Substitutions in a minibinder against a YlxR domain-containing protein

The binder covers a surface of the YlxR domain-containing protein from Chloroflexota that comprises a loop near the N-terminus, adjoining strands and loops, and parts of nearby helices. All structures and binding outcomes described here are computed predictions, not measurements.

Target sequence: MPKKAIRHRHIPQRTCVGCKEVLPKRSLVRIVRTADGVRIDPTGKLSGRGAYLHDRRACWQAGLKGPLAKALQTELSPEDSQSLQSYMNRLTDE

Starting binder sequence: SEEEDLAEALATVEIILELIRIFAELGGDEELFEKIVERILSRLSDEVLSDVGYELVKLIKIVKDPKIKNYLKEAMNIAYDILDERERRQ

The starting design is a helical, 90-residue minibinder that cannot be placed reliably on the target. Each step makes substitutions in the best design so far, the incumbent, and is judged against it.

Step 1 makes S50D in helix 3. Taken on its own, it is predicted to favor binding, and it is carried forward. The binder acquires a defined pose, with Asp50 resting against target Arg9 and His10 and hydrogen bonding to the histidine's backbone and side chain. A carboxylate probably suits this basic loop better than serine's short, neutral hydroxyl.

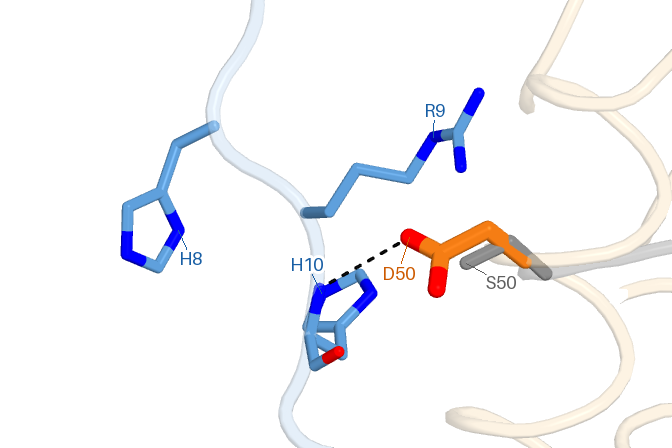
S50D beside target His8, Arg9 and His10, with the old side chain gray, the new one orange and target residues blue. Dashes in these pictures mark polar contacts in a single prediction; the description keeps to bonds found in a majority of the models.

In step 2, the D50Q, V57Q and Y80S mutant looks like a large setback for predicted binding and is discarded. In the incumbent, Asp50 holds target His10, Val57 meets target Gln13, and Tyr80 lies against target Pro12 and Gln13. The variant has no reliable pose. Lost charge, lost aromatic surface and a polar replacement for valine could each contribute.

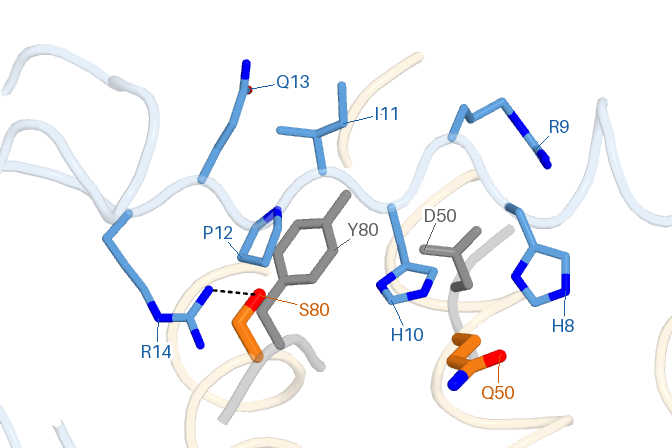
Y80S and D50Q along target His8 through Arg14.

The K73Q and M76W variant of step 3 is expected to lose much of its affinity and is dropped. The incumbent's Lys73 hydrogen bonds to the backbone of target Lys20, while Met76 fits against target Gln13, Arg14 and Val22. Docking becomes uncertain, perhaps because the indole is too bulky or glutamine cannot replace lysine's amine.

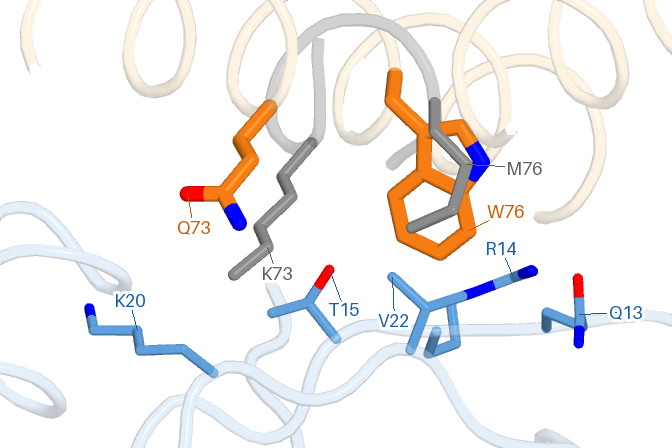
M76W and K73Q near target Gln13, Arg14, Lys20 and Val22.

When the binder takes on E31R, D51N and Y80W in step 4, the predicted result is improved binding, and all three are kept. Arg31 leans on target Gln73 as glutamate did. Asn51 gives up a salt bridge to target Arg7 and only grazes His10, and binder Asp46 loses its bridge to target Arg9. Trp80 preserves tyrosine's packing against target Pro12 and Gln13 and its main-chain hydrogen bond to Arg14. The larger ring may cover this patch better, though the gain cannot be assigned to one substitution.

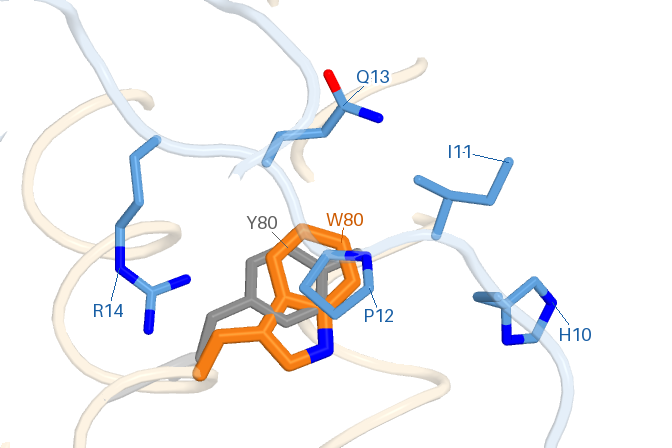
Y80W beside target Pro12, Gln13 and Arg14.

Step 5 gives a binder carrying Y54S, which roughly matches the incumbent in predicted binding and is not adopted. Tyr54 in helix 3 rests against target His10; serine keeps that contact and adds a hydrogen bond. The polar interaction may compensate for the missing ring.

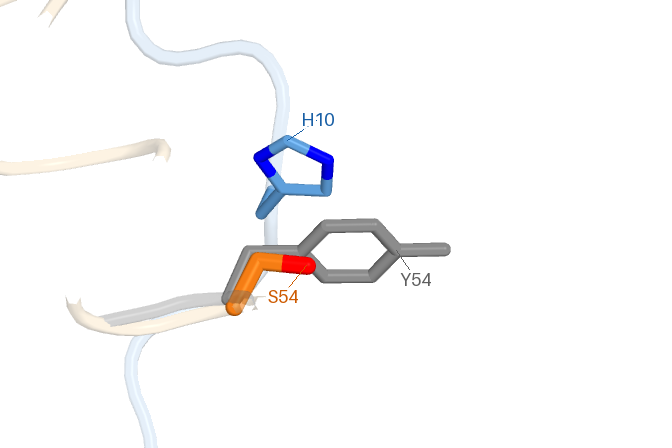
Y54S beside target His10.

For L83I in step 6, the computed verdict on binding is strongly favorable, and this variant becomes the incumbent. Leu83 in helix 4 only brushes target His8, and Ile83 makes no persistent target contact. The contacts do not explain so large a gain.

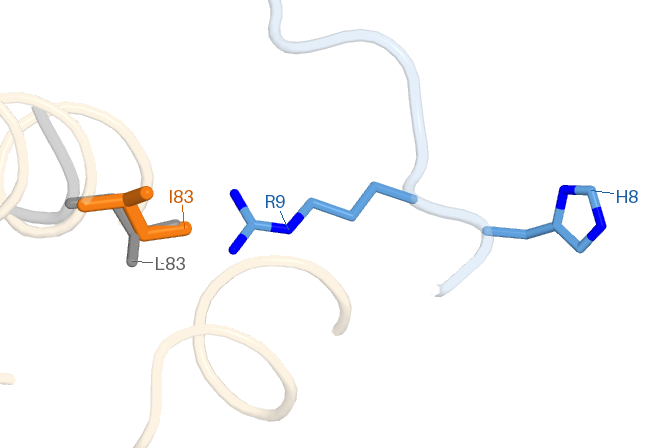
L83I with target His8 and Arg9.

Taken alone in step 7, K73E is predicted to disfavor binding strongly, so lysine stays. Lys73 lies against target Val22 and donates a hydrogen bond to the backbone of Lys20, whereas the variant has no dependable placement. Glutamate cannot donate to a backbone carbonyl. Together with the earlier variant containing Gln73, this suggests a preference for lysine's reach and positive charge.

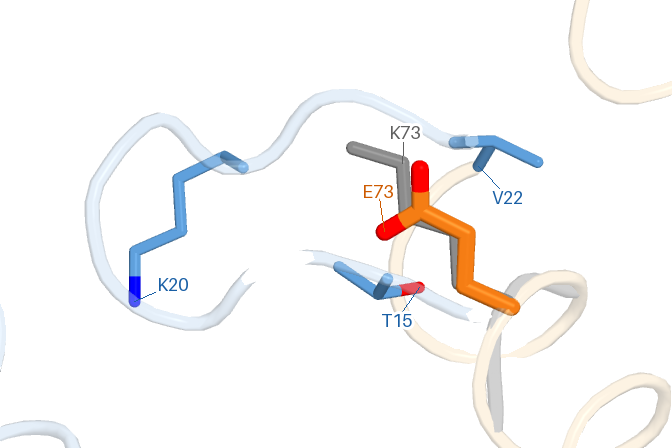
K73E, overlaid on the earlier pose, near target Thr15, Lys20 and Val22.

In step 8, the D50S mutant looks like a major loss of predicted affinity and is rejected. The reversion removes the carboxylate that hydrogen bonds to target His10, and the pose becomes uncertain again. Asp50 appears to remain an anchor despite the intervening gains.

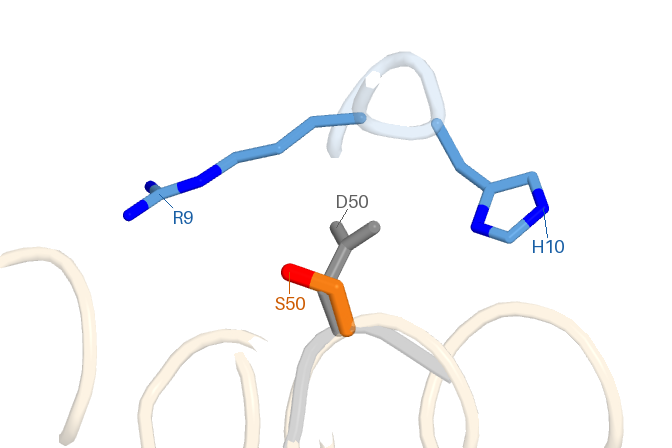
D50S, overlaid on the earlier pose, beside target Arg9 and His10.

The D84E variant of step 9 is expected to lose considerable affinity and is set aside. Asp84 forms salt bridges with target Arg14 and Lys25. Glutamate retains them and adds packing against Lys25, so the contacts do not account for the loss. The longer side chain might be more costly to hold in place.

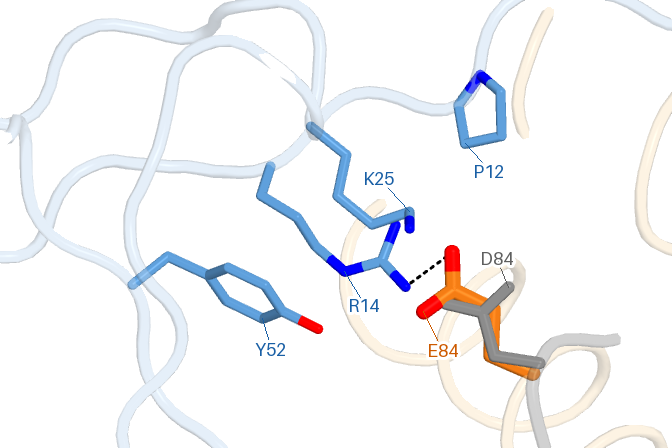
D84E among target Pro12, Arg14, Lys25 and Tyr52.

When the binder takes on E18N and W80Y in step 10, the modelled result is weaker binding, and neither is kept. Position 18 in helix 1 has no lasting target contact in either form. Tyr80 still meets target Pro12 and Gln13 but lacks the main-chain hydrogen bond to Arg14. This fits a preference for tryptophan, although tyrosine made that bond in an earlier design and E18N may also contribute.

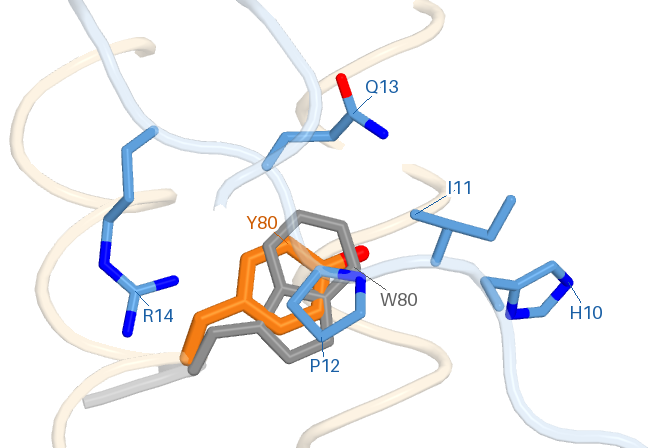
W80Y beside target Pro12, Gln13 and Arg14.

Step 11 gives a binder carrying M76R, which falls far below the incumbent in predicted binding and is discarded. Met76 nestles among target Gln13, Arg14 and Val22; with arginine, no convincing pose emerges. A flexible, uncharged side chain probably suits a site bordered by valine and a positive charge, which also fits the earlier result with the rigid Trp76.

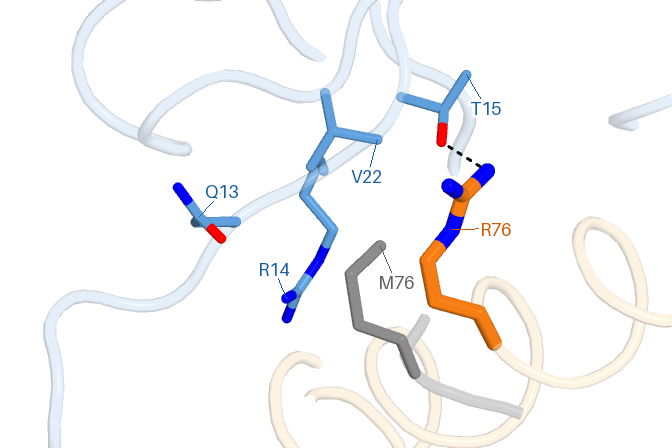
M76R among target Gln13, Arg14, Thr15 and Val22.

For R88T in step 12, the predicted verdict is strongly unfavorable, and arginine remains. Although close to the like-charged target Arg30, Arg88 hydrogen bonds to the backbone of target Gly44 and lies along Lys45. The variant cannot be docked reliably, possibly because threonine is too short to reach this loop.

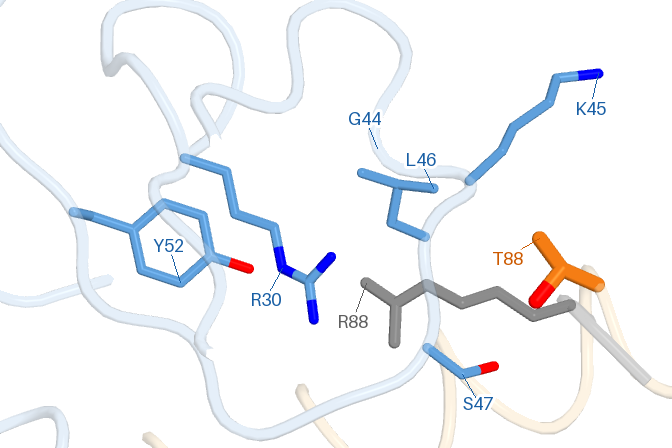
R88T, overlaid on the earlier pose, near target Arg30, Gly44 and Lys45.

Taken together in step 13, M76N, N77Q and R88Y are predicted to disfavor binding strongly and are dropped. They replace Met76, which covers target Val22, and Asn77 and Arg88, which hydrogen bond to the target backbone at Thr15 and Gly44. No trustworthy pose remains. Reduced nonpolar packing and altered hydrogen-bond geometry are plausible causes that cannot be separated here.

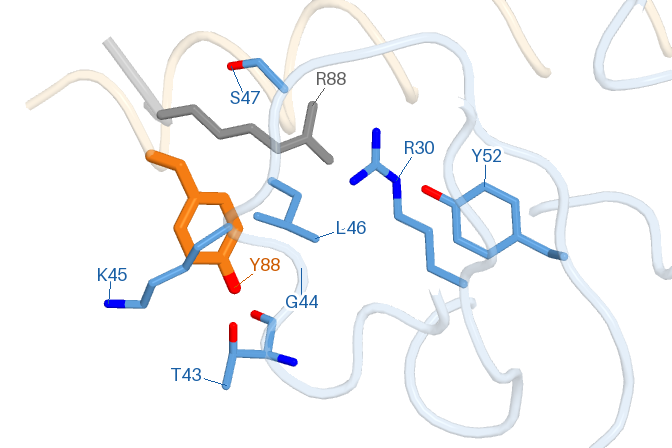
R88Y, overlaid on the earlier pose, near target Arg30, Gly44 and Lys45.

In step 14, the E38S and I78L mutant looks like an improvement in predicted binding and becomes the incumbent. Neither position, in helices 2 and 4 respectively, touches the target consistently before or after. Binder Asn77, however, gains packing against target Arg14. A small adjustment within the helical bundle may be responsible, arising from either substitution or both.

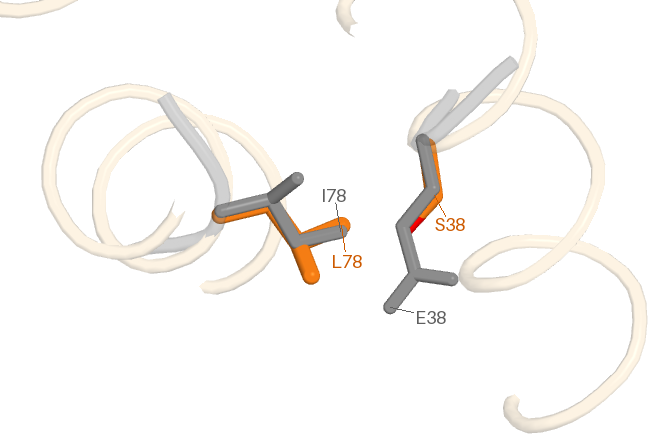
E38S and I78L, with no target residue near enough to draw.

The K35R and N77D variant of step 15 is expected to lose much of its affinity and is rejected. Position 35 stays clear of the target, while Asp77 loses asparagine's contacts with target Arg14 and Thr15. The binder shifts: Tyr54 meets target Ile11, but Glu30, Arg31 and Asp50 lose their respective contacts with target Lys70, Gln73 and the His10 backbone.

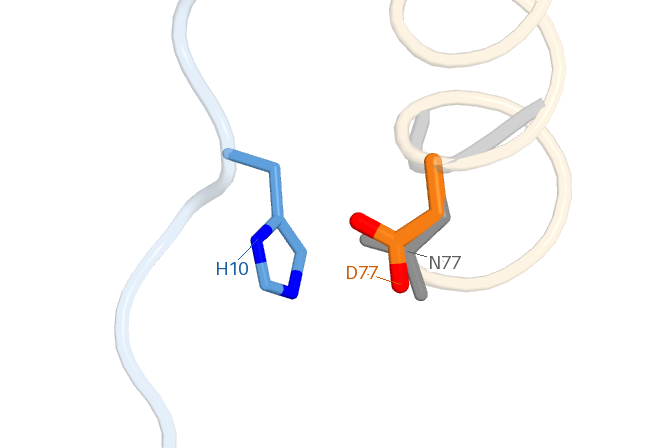
N77D with target His10, the old binder overlaid on the new pose.

When the binder takes on I15T in step 16, the computed result is essentially unchanged binding, and the incumbent stands. Neither side chain at this helix 1 position engages the target steadily, which may explain why the smaller, more polar threonine is tolerated.

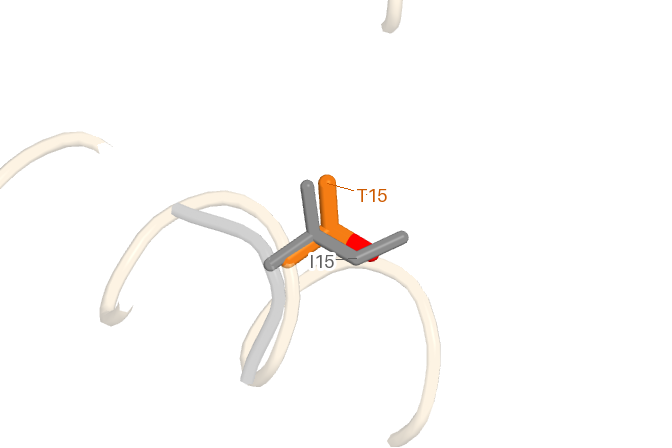
I15T, with no target residue near enough to draw.

Step 17 gives a binder carrying N77D alone, which greatly underperforms the incumbent in predicted binding and is discarded. Its placement is uncertain, so this substitution is damaging even without K35R. Asn77 rests against target Arg14, and its amide probably donates the hydrogen bond to the Thr15 backbone. Aspartate has nearly the same shape but lacks that donor.

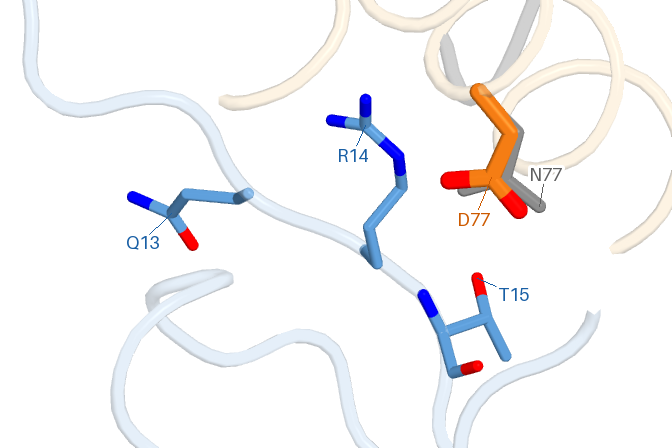
N77D, overlaid on the earlier pose, beside target Gln13, Arg14 and Thr15.

For N51D, N77E and W80Y in step 18, the modelled verdict is strongly unfavorable, and none is retained. Asp51 restores the salt bridge to target Arg7, and Glu77 contacts target Arg14 and hydrogen bonds to Thr15. However, Tyr80 keeps only target Pro12, and binder Arg31 leaves target Gln73. These losses may outweigh the added polar contacts, though no single cause is isolated.

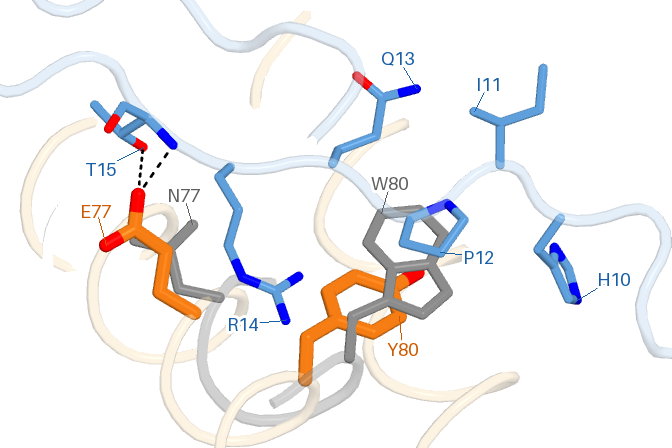
W80Y and N77E along target His10 through Thr15.

Taken together in step 19, E34D and D81N are predicted to disfavor binding strongly and are not kept. Asp34 preserves glutamate's salt bridge to target Arg49 and hydrogen bond to Gln73. Asn81 reduces a salt bridge with target Arg14 to a glancing contact, and binder Ile60 parts from target Val22. Neutralizing position 81 is a plausible cause, but shortening position 34 may also matter.

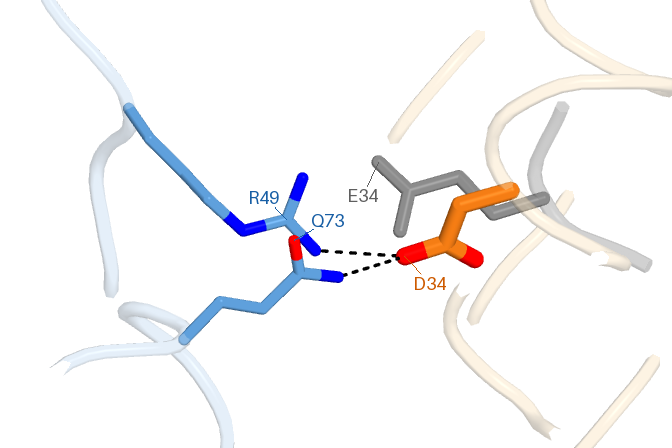
E34D beside target Arg49 and Gln73.

The best design overall comes from step 14 and carries E31R, E38S, S50D, D51N, I78L, Y80W and L83I. It is predicted to bind far better than the starting design, with a confidently modelled interface.

Final binder sequence: SEEEDLAEALATVEIILELIRIFAELGGDERLFEKIVSRILSRLSDEVLDNVGYELVKLIKIVKDPKIKNYLKEAMNLAWDIIDERERRQ

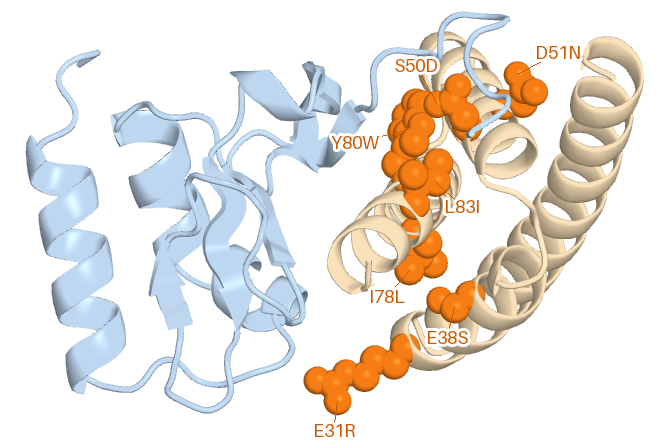
The final complex, with the target pale blue, the binder pale orange and side chains that differ from the start as orange spheres.

The predictions favor an interface carried largely by binder helix 4. It calls for a long, cationic donor at Lys73, flexible nonpolar packing at Met76, an amide at Asn77 and a broad aromatic ring at Trp80. Asp81 and Asp84 supply short carboxylates to target Arg14, and Arg88 reaches the backbone of target Gly44. In helix 3, Asp50 anchors target His10, supported by packing from Val57 and Ile60. Binder Glu30, Glu34 and Asp46 pair with target Lys70, Arg49 and Arg9, although their individual contributions are untested. Isoleucine is favored over leucine at position 83 for reasons the contacts leave open.

Despite the target's basic surface, the predictions argue against adding acids indiscriminately, particularly at binder positions 73 and 77, which face target backbone. They also disfavor removing the carboxylate at 50, placing arginine at 76, lengthening the acid at 84 and shortening the side chain at 88. Positions 15 and 54 appear more tolerant.